The target is the flagellar hook-basal body complex protein FliE.

Target sequence: MKIGSIGWFDSIKKIESSNQNQVEKKGKVFEDFYKTAMEMIEQTNTLQKEADQIGLDFAMGKTDNIHNVIIAQEKAGIALQFTVQVHNKVLEAYNEIMRIQL

Starting design, a 75-residue minibinder: DEEESEEEKEEKREKIYAIADELDKIADDIEAEILAISAEGDDEESEEIIEFLEELKKQVEKIVKLLEKALKELE

Co-folded model of the target and the binder:
């Protein structure tokens, strides 16, 4: 599966909706865990949008501040890198917890 | 499926706690990035990235605490 487009984030939101329903079935003990992880994904989405907008403004000549482009893109890249790692571990833990349930 | 023994249940809990430990290591990796950026300079660009990384680290640490709490409440 390719990652790195707005369509990828839409796919994540669909998975998030389905998993949210299962979390509610298992009770509230996992709701805070899962919600906090999803907030991290939403923060990354916001940074990606901001980096795209700043890059577009620079390409269109609306700004010549290359430092802002570099910072915004570095933040988005770092956020994505760590968010993917966290998300993979969250899914791994979620699957193990669902298997433990009596 | 089949009824789990106490040993099998403990092995699964240890696996989930190992996942929590891996998340702690991700938080450590974020801290290492903060230190590396700090060593390069203390300008406005670096501080803005460091502040973001500090917030990201806090989010990971919170996730770890919530996972461990959830595991204890399921025991």
């Amino acid at each position: 599966m390719k990652i790195g487009s707005i369509g990828w984030f839409d796919s994540i939101k669909k998975i998030e909706s389905s998993n949210q329903n299962q979390v509610e079935k298992k009770g509230k003990v996992f709701e805070d865990f899962y919600k906090t992880a999803m907030e991290m994904i939403e923060q990354t989405n916001t940074l990606q949008k901001e980096a795209d907008q700043i890059g577009l403004d620079f390409a269109m000549g609306k700004t010549d501040n290359i430092h802002n482009v570099i910072i915004a893109q570095e933040k988005a890249g770092i956020a994505l890198q760590f968010t993917v790692q966290v998300h993979n571990k969250v899914l791994e833990a979620y699957n193990e917890i669902m298997r433990i349930q009596l | 499926d089949e009824e789990e023994s106490e040993e099998e249940k403990e092995e699964k809990r240890e696996k989930i706690y190992a996942i929590a430990d891996e998340l702690d290591k991700i938080a450590d990796d974020i801290e290492a990035e903060i230190l590396a950026i700090s060593a390069e300079g203390d300008d406005e660009e670096s501080e803005e990235i460091i502040e973001f990384l500090e917030e990201l680290k806090k989010q990971v640490e919170k996730i770890v605490k919530l996972l461990e709490k959830a595991l204890k409440e399921l025991e």

The structures and the binding outcomes here are all computed, not measured, and any of them could be mistaken.

Trial 1. The starting design is the first working design. In its second helix, it receives the substitutions Glu45Asp/Glu73Arg. What happens to predicted binding?

Result: Predicted binding is about unchanged, and the working design stays as it was. Glu45 lies against the target's Ile71; Asp45 keeps that contact and adds a hydrogen bond to the target's His67. Glu73 only grazes the target's Val29, while Arg73 rests on it more firmly. Both changes add a little contact, but the contacts don't show why this brings no gain.

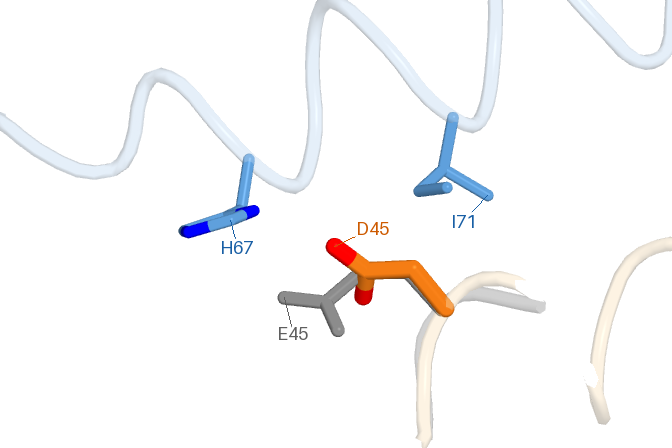
Glu45Asp beside the target's His67 and Ile71, with the old side chain in gray, the new one in orange and the target's residues in blue. Here and below, any dashes link polar atoms that lie close in one sampled model; the discussion ignores those that don't recur across predictions.

Trial 2. Lys12Glu in the first helix is combined with Leu67Ile in the second. Is the pair predicted to help, hurt or do neither?

Result: It does neither: predicted binding is level with the working design, which is kept. Lys12 is only lightly in touch with the target's Arg99. Glu12 settles against Arg99 but also sits near the target's Glu96, another negative charge. Ile67 still contacts the target's Phe33 but loses Ala93, and the binder's Lys15 loses its salt bridge with Glu96. A likely reading is that the attraction to Arg99 and the repulsion from Glu96 roughly cancel.

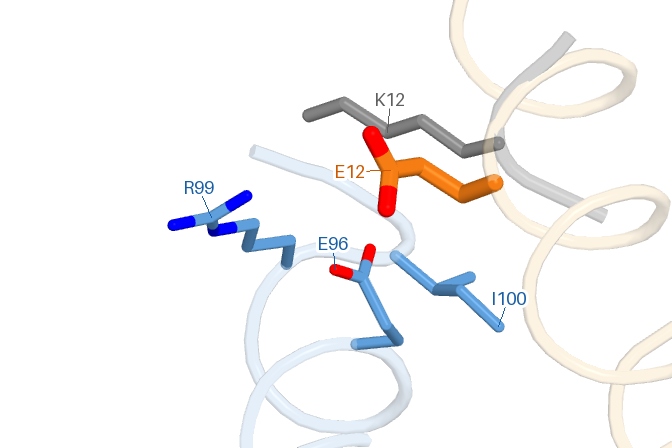
Lys12Glu with the target's Glu96, Arg99 and Ile100.

Trial 3. The working design takes Ile19Lys in the first helix and Gln59Ile in the second. Does it bind better in silico?

Result: No, this pair is predicted to weaken binding, and neither substitution is kept. Ile19 nestles against the target's Lys89, Glu92 and Ala93. Lys19 forms a salt bridge with Glu92 but comes close to Lys89, which carries the same charge. Gln59 gives up its hydrogen bond to the target's Gln43, and Ile59 touches Thr36, Glu39 and Met40 instead. The charge clash at Lys89 may contribute, though the trial can't separate the two substitutions.

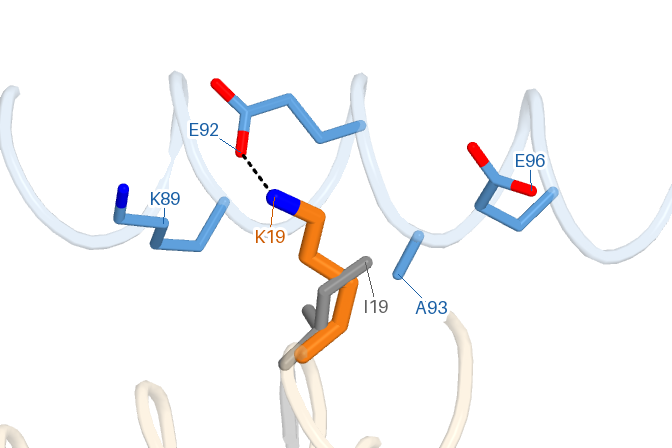
Ile19Lys with the target's Lys89, Glu92, Ala93 and Glu96.

Trial 4. Four substitutions arrive together: Leu23Ser/Ile26Tyr/Ile30Val in the first helix and Leu53Tyr in the second. How does the quartet fare?

Result: It is predicted to bind far more weakly, so the working design is retained. Before the change, Leu23 contacts the target's Val86 and Lys89, Ile26 contacts Gln85 and Val86, Ile30 contacts Phe82, and Leu53 contacts Ile78. Afterward the model is too uncertain for any new contacts to be read. Putting polar or bulkier groups into a greasy stretch is a plausible cause, but no single substitution can be blamed.

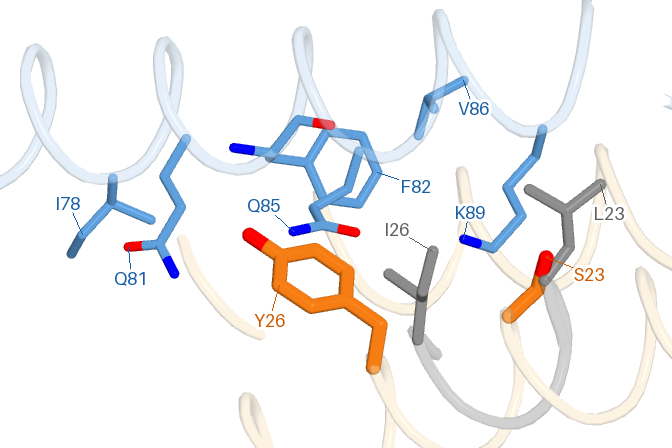
Ile26Tyr and Leu23Ser with the target's Ile78, Gln81, Phe82, Gln85, Val86 and Lys89.

Trial 5. Ile30Phe in the first helix joins Lys62Asn/Leu66Ile/Glu73Asp in the second. Which way does the prediction move?

Result: The new version underperforms the working design in silico, and all four substitutions are dropped. Phe30 keeps the target's Phe82 and gains Ile78, while Ile66 holds the same neighbors as Leu66, Asp32 and Phe33. Asn62 has a looser hold on the target's Thr36 than Lys62 has, and Asp73 has no lasting contact. Lys15 also loses its salt bridge with the target's Glu96. These small losses are a possible cause, but the contacts don't settle it.

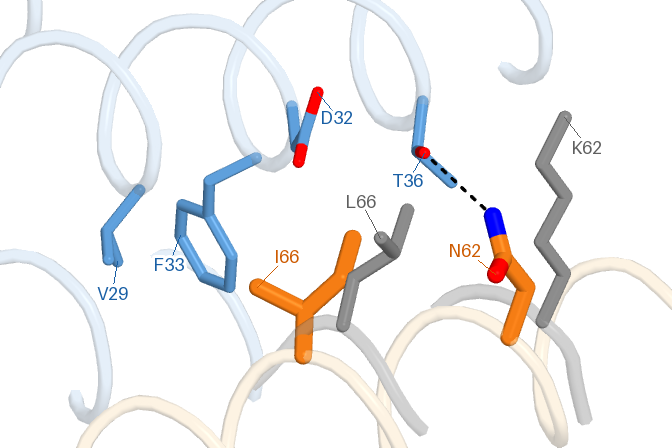
Leu66Ile and Lys62Asn with the target's Val29, Asp32, Phe33 and Thr36.

Trial 6. The next set is Asp1Ser in the leading loop, Lys12His in the first helix, and Glu45Tyr/Ala70Ile in the second. Stronger, weaker or the same?

Result: Predicted binding is stronger, and all four substitutions enter the working design. His12 forms a hydrogen bond with the target's Glu96 and rests on Arg99 and Ile100. Ala70 touches only the target's Phe30, whereas Ile70 reaches Val29, Phe30 and Ile97. Position 1 has no lasting contact before or after, and Tyr45 loses the one Glu45 has with Ile71. The larger greasy side chain at 70 probably suits its greasy neighbors, though the four are not tested apart.

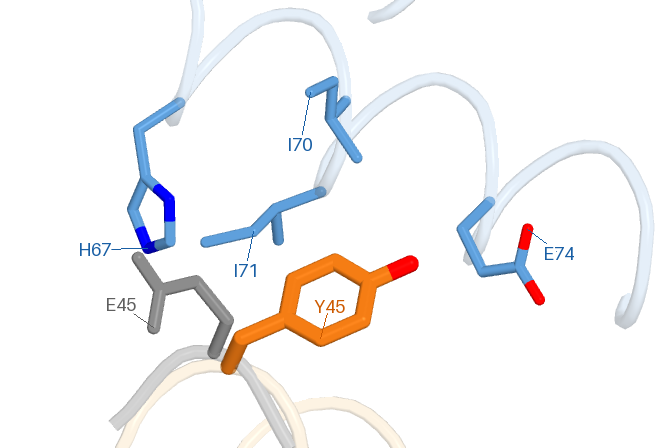
Glu45Tyr with the target's His67, Ile70, Ile71 and Glu74.

Trial 7. The updated working design is given Glu22Tyr in the first helix and Leu67Phe in the second. Do these aromatic side chains pay off?

Result: They don't; the pair is predicted to bind more weakly, and the working design is unchanged. Tyr22 still lies against the target's Lys89, as Glu22 does, and Phe67 still meets Phe33 and Ala93, as Leu67 does. A few nearby contacts even appear. Tyr22 does remove a negative charge beside a positive one, which may matter, but the contacts leave the loss largely unexplained.

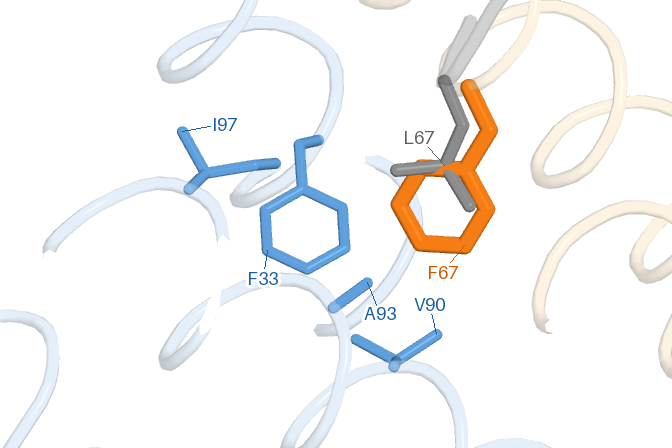
Leu67Phe with the target's Phe33, Val90, Ala93 and Ile97.

Trial 8. Glu3Met in the leading loop is paired with Ile49Val in the second helix. What is the predicted effect?

Result: There is next to none, and the working design carries on without them. Residue 3 has no lasting contact with the target as either Glu or Met. Ile49 rests on the target's Lys75; the shorter Val49 only skims Lys75 and Ala79. The slimmer side chain appears to cost little here.

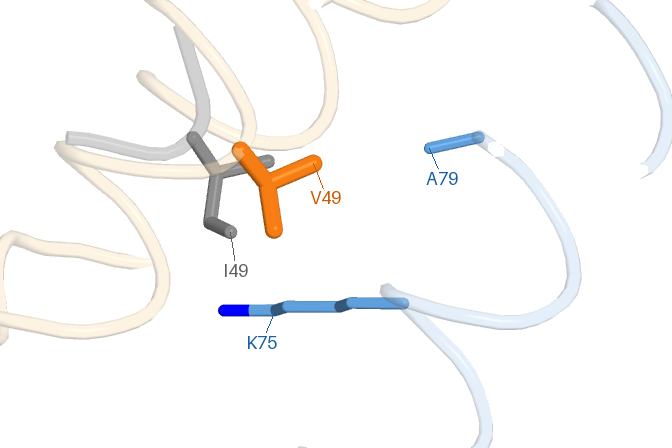
Ile49Val with the target's Lys75 and Ala79, the old binder being laid onto the new pose.

Trial 9. Lys9Ala in the first helix and Leu66Gln in the second are made together. Can the working design absorb them?

Result: It can, with predicted binding about equal, but they are not carried forward. Residue 9 is at most a slight neighbor of the target's Ile100. Leu66 contacts the target's Asp32 and Phe33. Gln66 stays on Phe33 and adds hydrogen bonds to the backbone of Asp32 and to Thr36. Those polar contacts probably make up for the lost greasy surface.

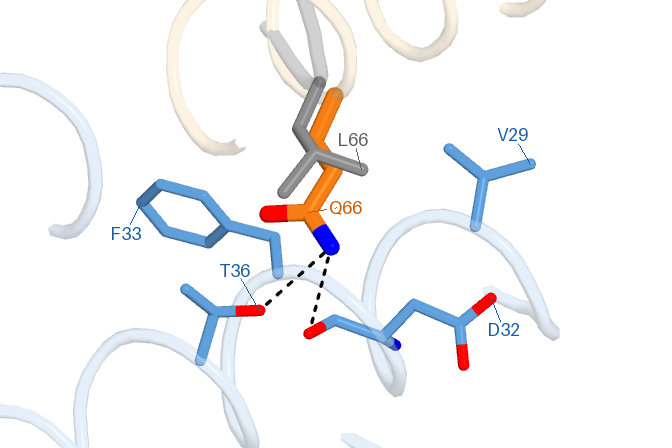
Leu66Gln with the target's Val29, Asp32, Phe33 and Thr36.

Trial 10. Glu4Leu changes the leading loop, and Ile16Leu changes the first helix. Does the prediction shift?

Result: Yes, the pair outperforms the working design in silico, and both substitutions are adopted. Glu4 has only a faint touch on the target's Ile100 and Gln101, while Leu4 sits squarely against Ile100. Ile16 contacts Glu96; Leu16 contacts Ala93 and Ile97 as well. More greasy contact at both places is the likely reason, with the share of each unknown.

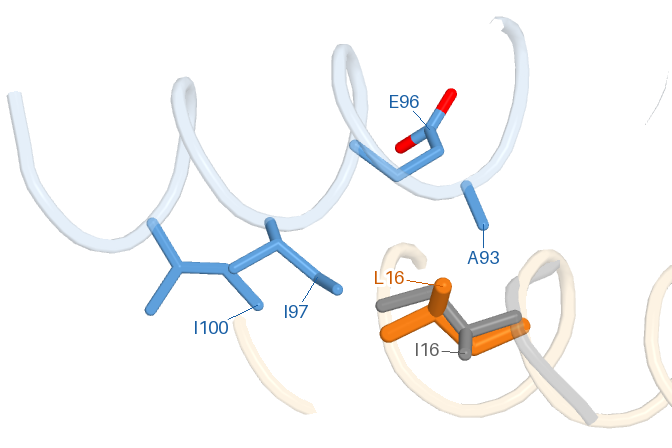
Ile16Leu with the target's Ala93, Glu96, Ile97 and Ile100.

Trial 11. The loop substitution Leu4His comes with Lys62Thr/Leu67Ile/Leu74Gly in the second helix. How does the result compare?

Result: Predicted binding is weaker, and the working design keeps its own residues. His4 and Gly74 both lose the target's Ile100, which Leu4 and Leu74 had touched. Thr62 has a fainter contact with Thr36 than Lys62, while Ile67 keeps Phe33 and gains Ala93. Losing two greasy contacts with Ile100 is a reasonable suspect, but the four changes came as a group.

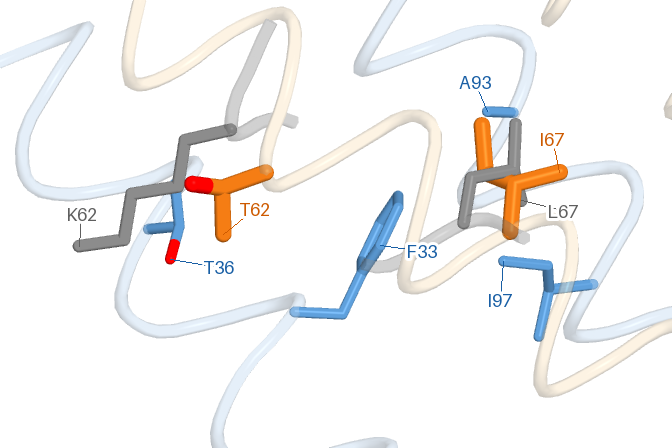
Leu67Ile and Lys62Thr with the target's Phe33, Thr36, Ala93 and Ile97.

Trial 12. Asp29Asn in the first helix is joined by Phe52Leu/Val60Pro/Ile63Gly in the second. What does this do to the prediction?

Result: Predicted binding hardly moves, and none of the four is kept. Phe52 touches the target's Leu47, Lys75 and Ala79; Leu52 touches Lys75 and Ile78. Pro60 trades Met40 for Val86, and Gly63 loses Phe33, Thr36 and Ala37 altogether. The binder's Glu48 gains a salt bridge with the target's Lys75, which may offset some of this. Even so, the contacts don't fully explain such tolerance, since proline and glycine usually disfavor helices.

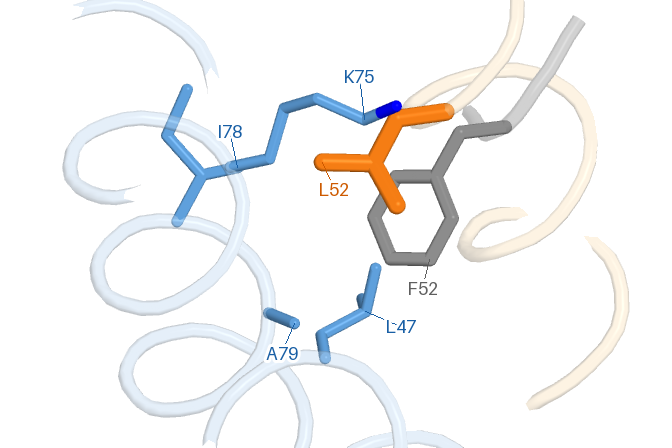
Phe52Leu with the target's Leu47, Lys75, Ile78 and Ala79.

Trial 13. Phe52Leu is tried again, now with only Leu71Ile beside it in the second helix. What is the outcome this time?

Result: This pair is predicted to strengthen binding, and both substitutions join the working design. Leu52 keeps the target's Leu47 and Lys75 and exchanges Ala79 for Ile78. Glu48 again forms a salt bridge with Lys75, and Ile49 gains Ile78. Residue 71 has no lasting target contact in either form. Leu52 is therefore the likelier contributor, perhaps because a smaller greasy group suits this spot, but the pair is not split.

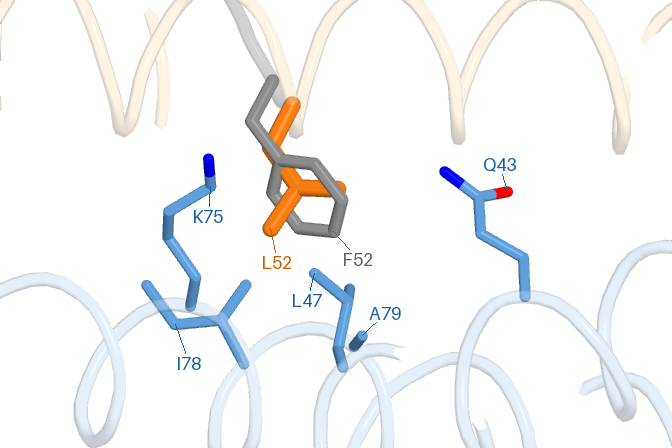
Phe52Leu with the target's Gln43, Leu47, Lys75, Ile78 and Ala79.

Trial 14. Asp42Ser, in the loop between the helices, is combined with Lys58Ala in the second helix. Is binding affected?

Result: The prediction stays about where it was, as does the working design. Neither position has a lasting contact with the target before or after, so removing a charge from each probably has little to act on.

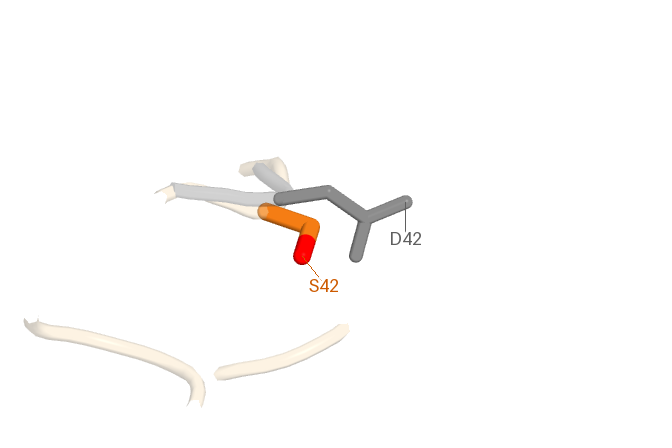
Asp42Ser, with no target residue close enough to be drawn.

Trial 15. His12Asn/Leu23Ile in the first helix and Glu55Thr/Ile63Val in the second are made at once. Do they change the outlook?

Result: Not noticeably: predicted binding is on a par with the working design, which is kept. Asn12 retains the target's Ile100 but loses Glu96 and Arg99. Ile23 holds Lys89 without Val86, Thr55 loses a hydrogen bond to Gln43, and Val63 keeps Phe33 and Thr36 but not Ala37. The greasy positions stay greasy, which may be why these small losses are tolerated.

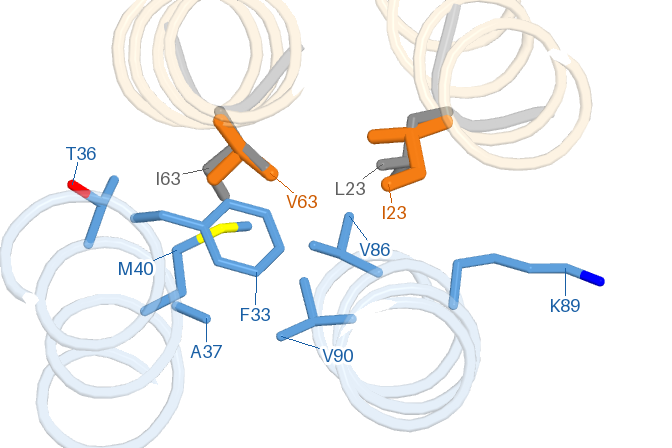
Ile63Val and Leu23Ile with the target's Phe33, Thr36, Ala37, Met40, Val86, Lys89 and Val90.

Trial 16. Leu16Gly/Ile26Val/Ile30Val trim the first helix, while Glu48Arg reverses a charge in the second. What follows?

Result: The set is predicted to bind far more weakly, and it is rejected. Gly16 all but loses the target's Ala93, Glu96 and Ile97. Val26 keeps Gln85 but not Val86, and Val30 still meets Phe82. Arg48 swaps the salt bridge with the target's Lys75 for one with its Glu50. The lost greasy contact at 16 is a strong candidate for the cause, though not an isolated one.

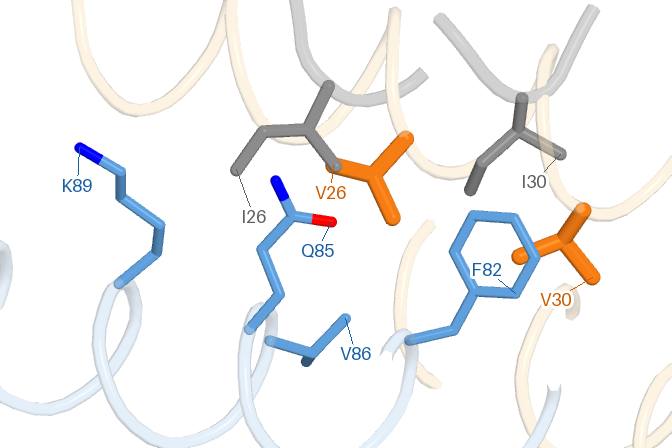
Ile26Val and Ile30Val with the target's Phe82, Gln85, Val86 and Lys89.

Trial 17. Four phenylalanines go in together: Leu4Phe in the leading loop and Gln59Phe/Lys69Phe/Ile70Phe in the second helix. Does the added aromatic surface change the prediction?

Result: It makes little difference, and the working design stands. Phe4 has a firmer contact with the target's Ile100 than Leu4, and Phe69 stays on Val29 as Lys69 does. Phe59 gains Glu39 but loses the hydrogen bond to Gln43. Phe70 keeps Phe30 and Ile97 but gives up Val29 and Phe33. Gains and losses seem roughly to balance.

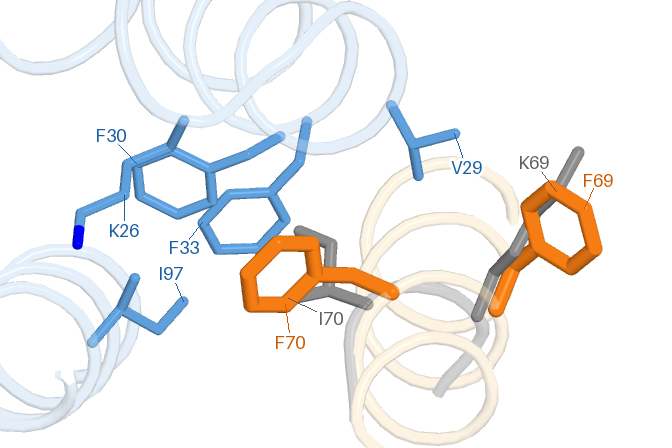
Ile70Phe and Lys69Phe with the target's Lys26, Val29, Phe30, Phe33 and Ile97.

The best design overall is therefore the one reached in trial 13, and its binding is predicted to be far stronger than the starting design's. It carries Asp1Ser/Glu4Leu/Lys12His/Ile16Leu/Glu45Tyr/Phe52Leu/Ala70Ile/Leu71Ile.

Final design: SEELSEEEKEEHREKLYAIADELDKIADDIEAEILAISAEGDDEYSEEIIELLEELKKQVEKIVKLLEKIIKELE

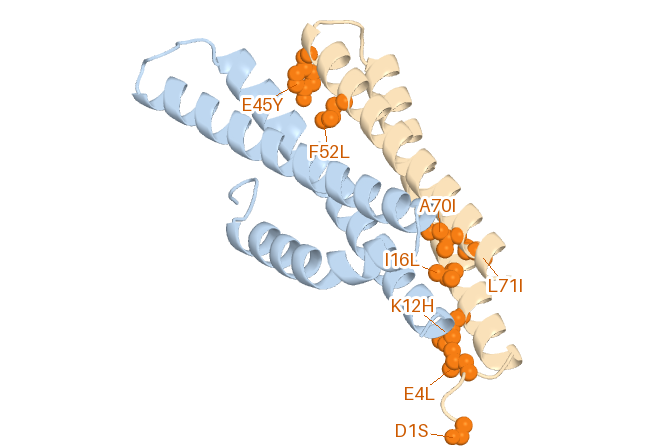
The whole final complex, with the target in pale blue, the binder in pale orange and the side chains that differ from the start as orange spheres.

What does this target want from a binder? The predictions favor two helices that each present a greasy stripe. On the first, residues 16, 19, 23, 26 and 30 lie along the target's Phe82, Val86, Lys89, Ala93 and Ile97. Leucine or isoleucine suits them, and Leu16 arrives with a gain. Lysine at 19, serine at 23 and glycine at 16 all occur in weaker sets, so polar or missing side chains are best avoided there, although none was tested alone.

On the second helix, residues 49, 52, 53, 56, 63, 67 and 70 carry most of the greasy contact. Leucine at 52 and isoleucine at 70 appear in improved designs; phenylalanine at 70 brings no predicted gain. Leucine remains the safe choice at 67. Positions 63 and 66 are more forgiving, since valine or glycine at 63 and glutamine at 66 each appear in sets that hold level.

Charge matters at the edges. His12 can pair with the target's Glu96, and Glu48 with its Lys75, so a positive group near Lys89 or a negative one near Glu96 is a doubtful choice. In the leading loop, a greasy residue at 4 suits the target's Ile100. Positions with no target contact, such as 3, 42 and 58, offer little predicted return.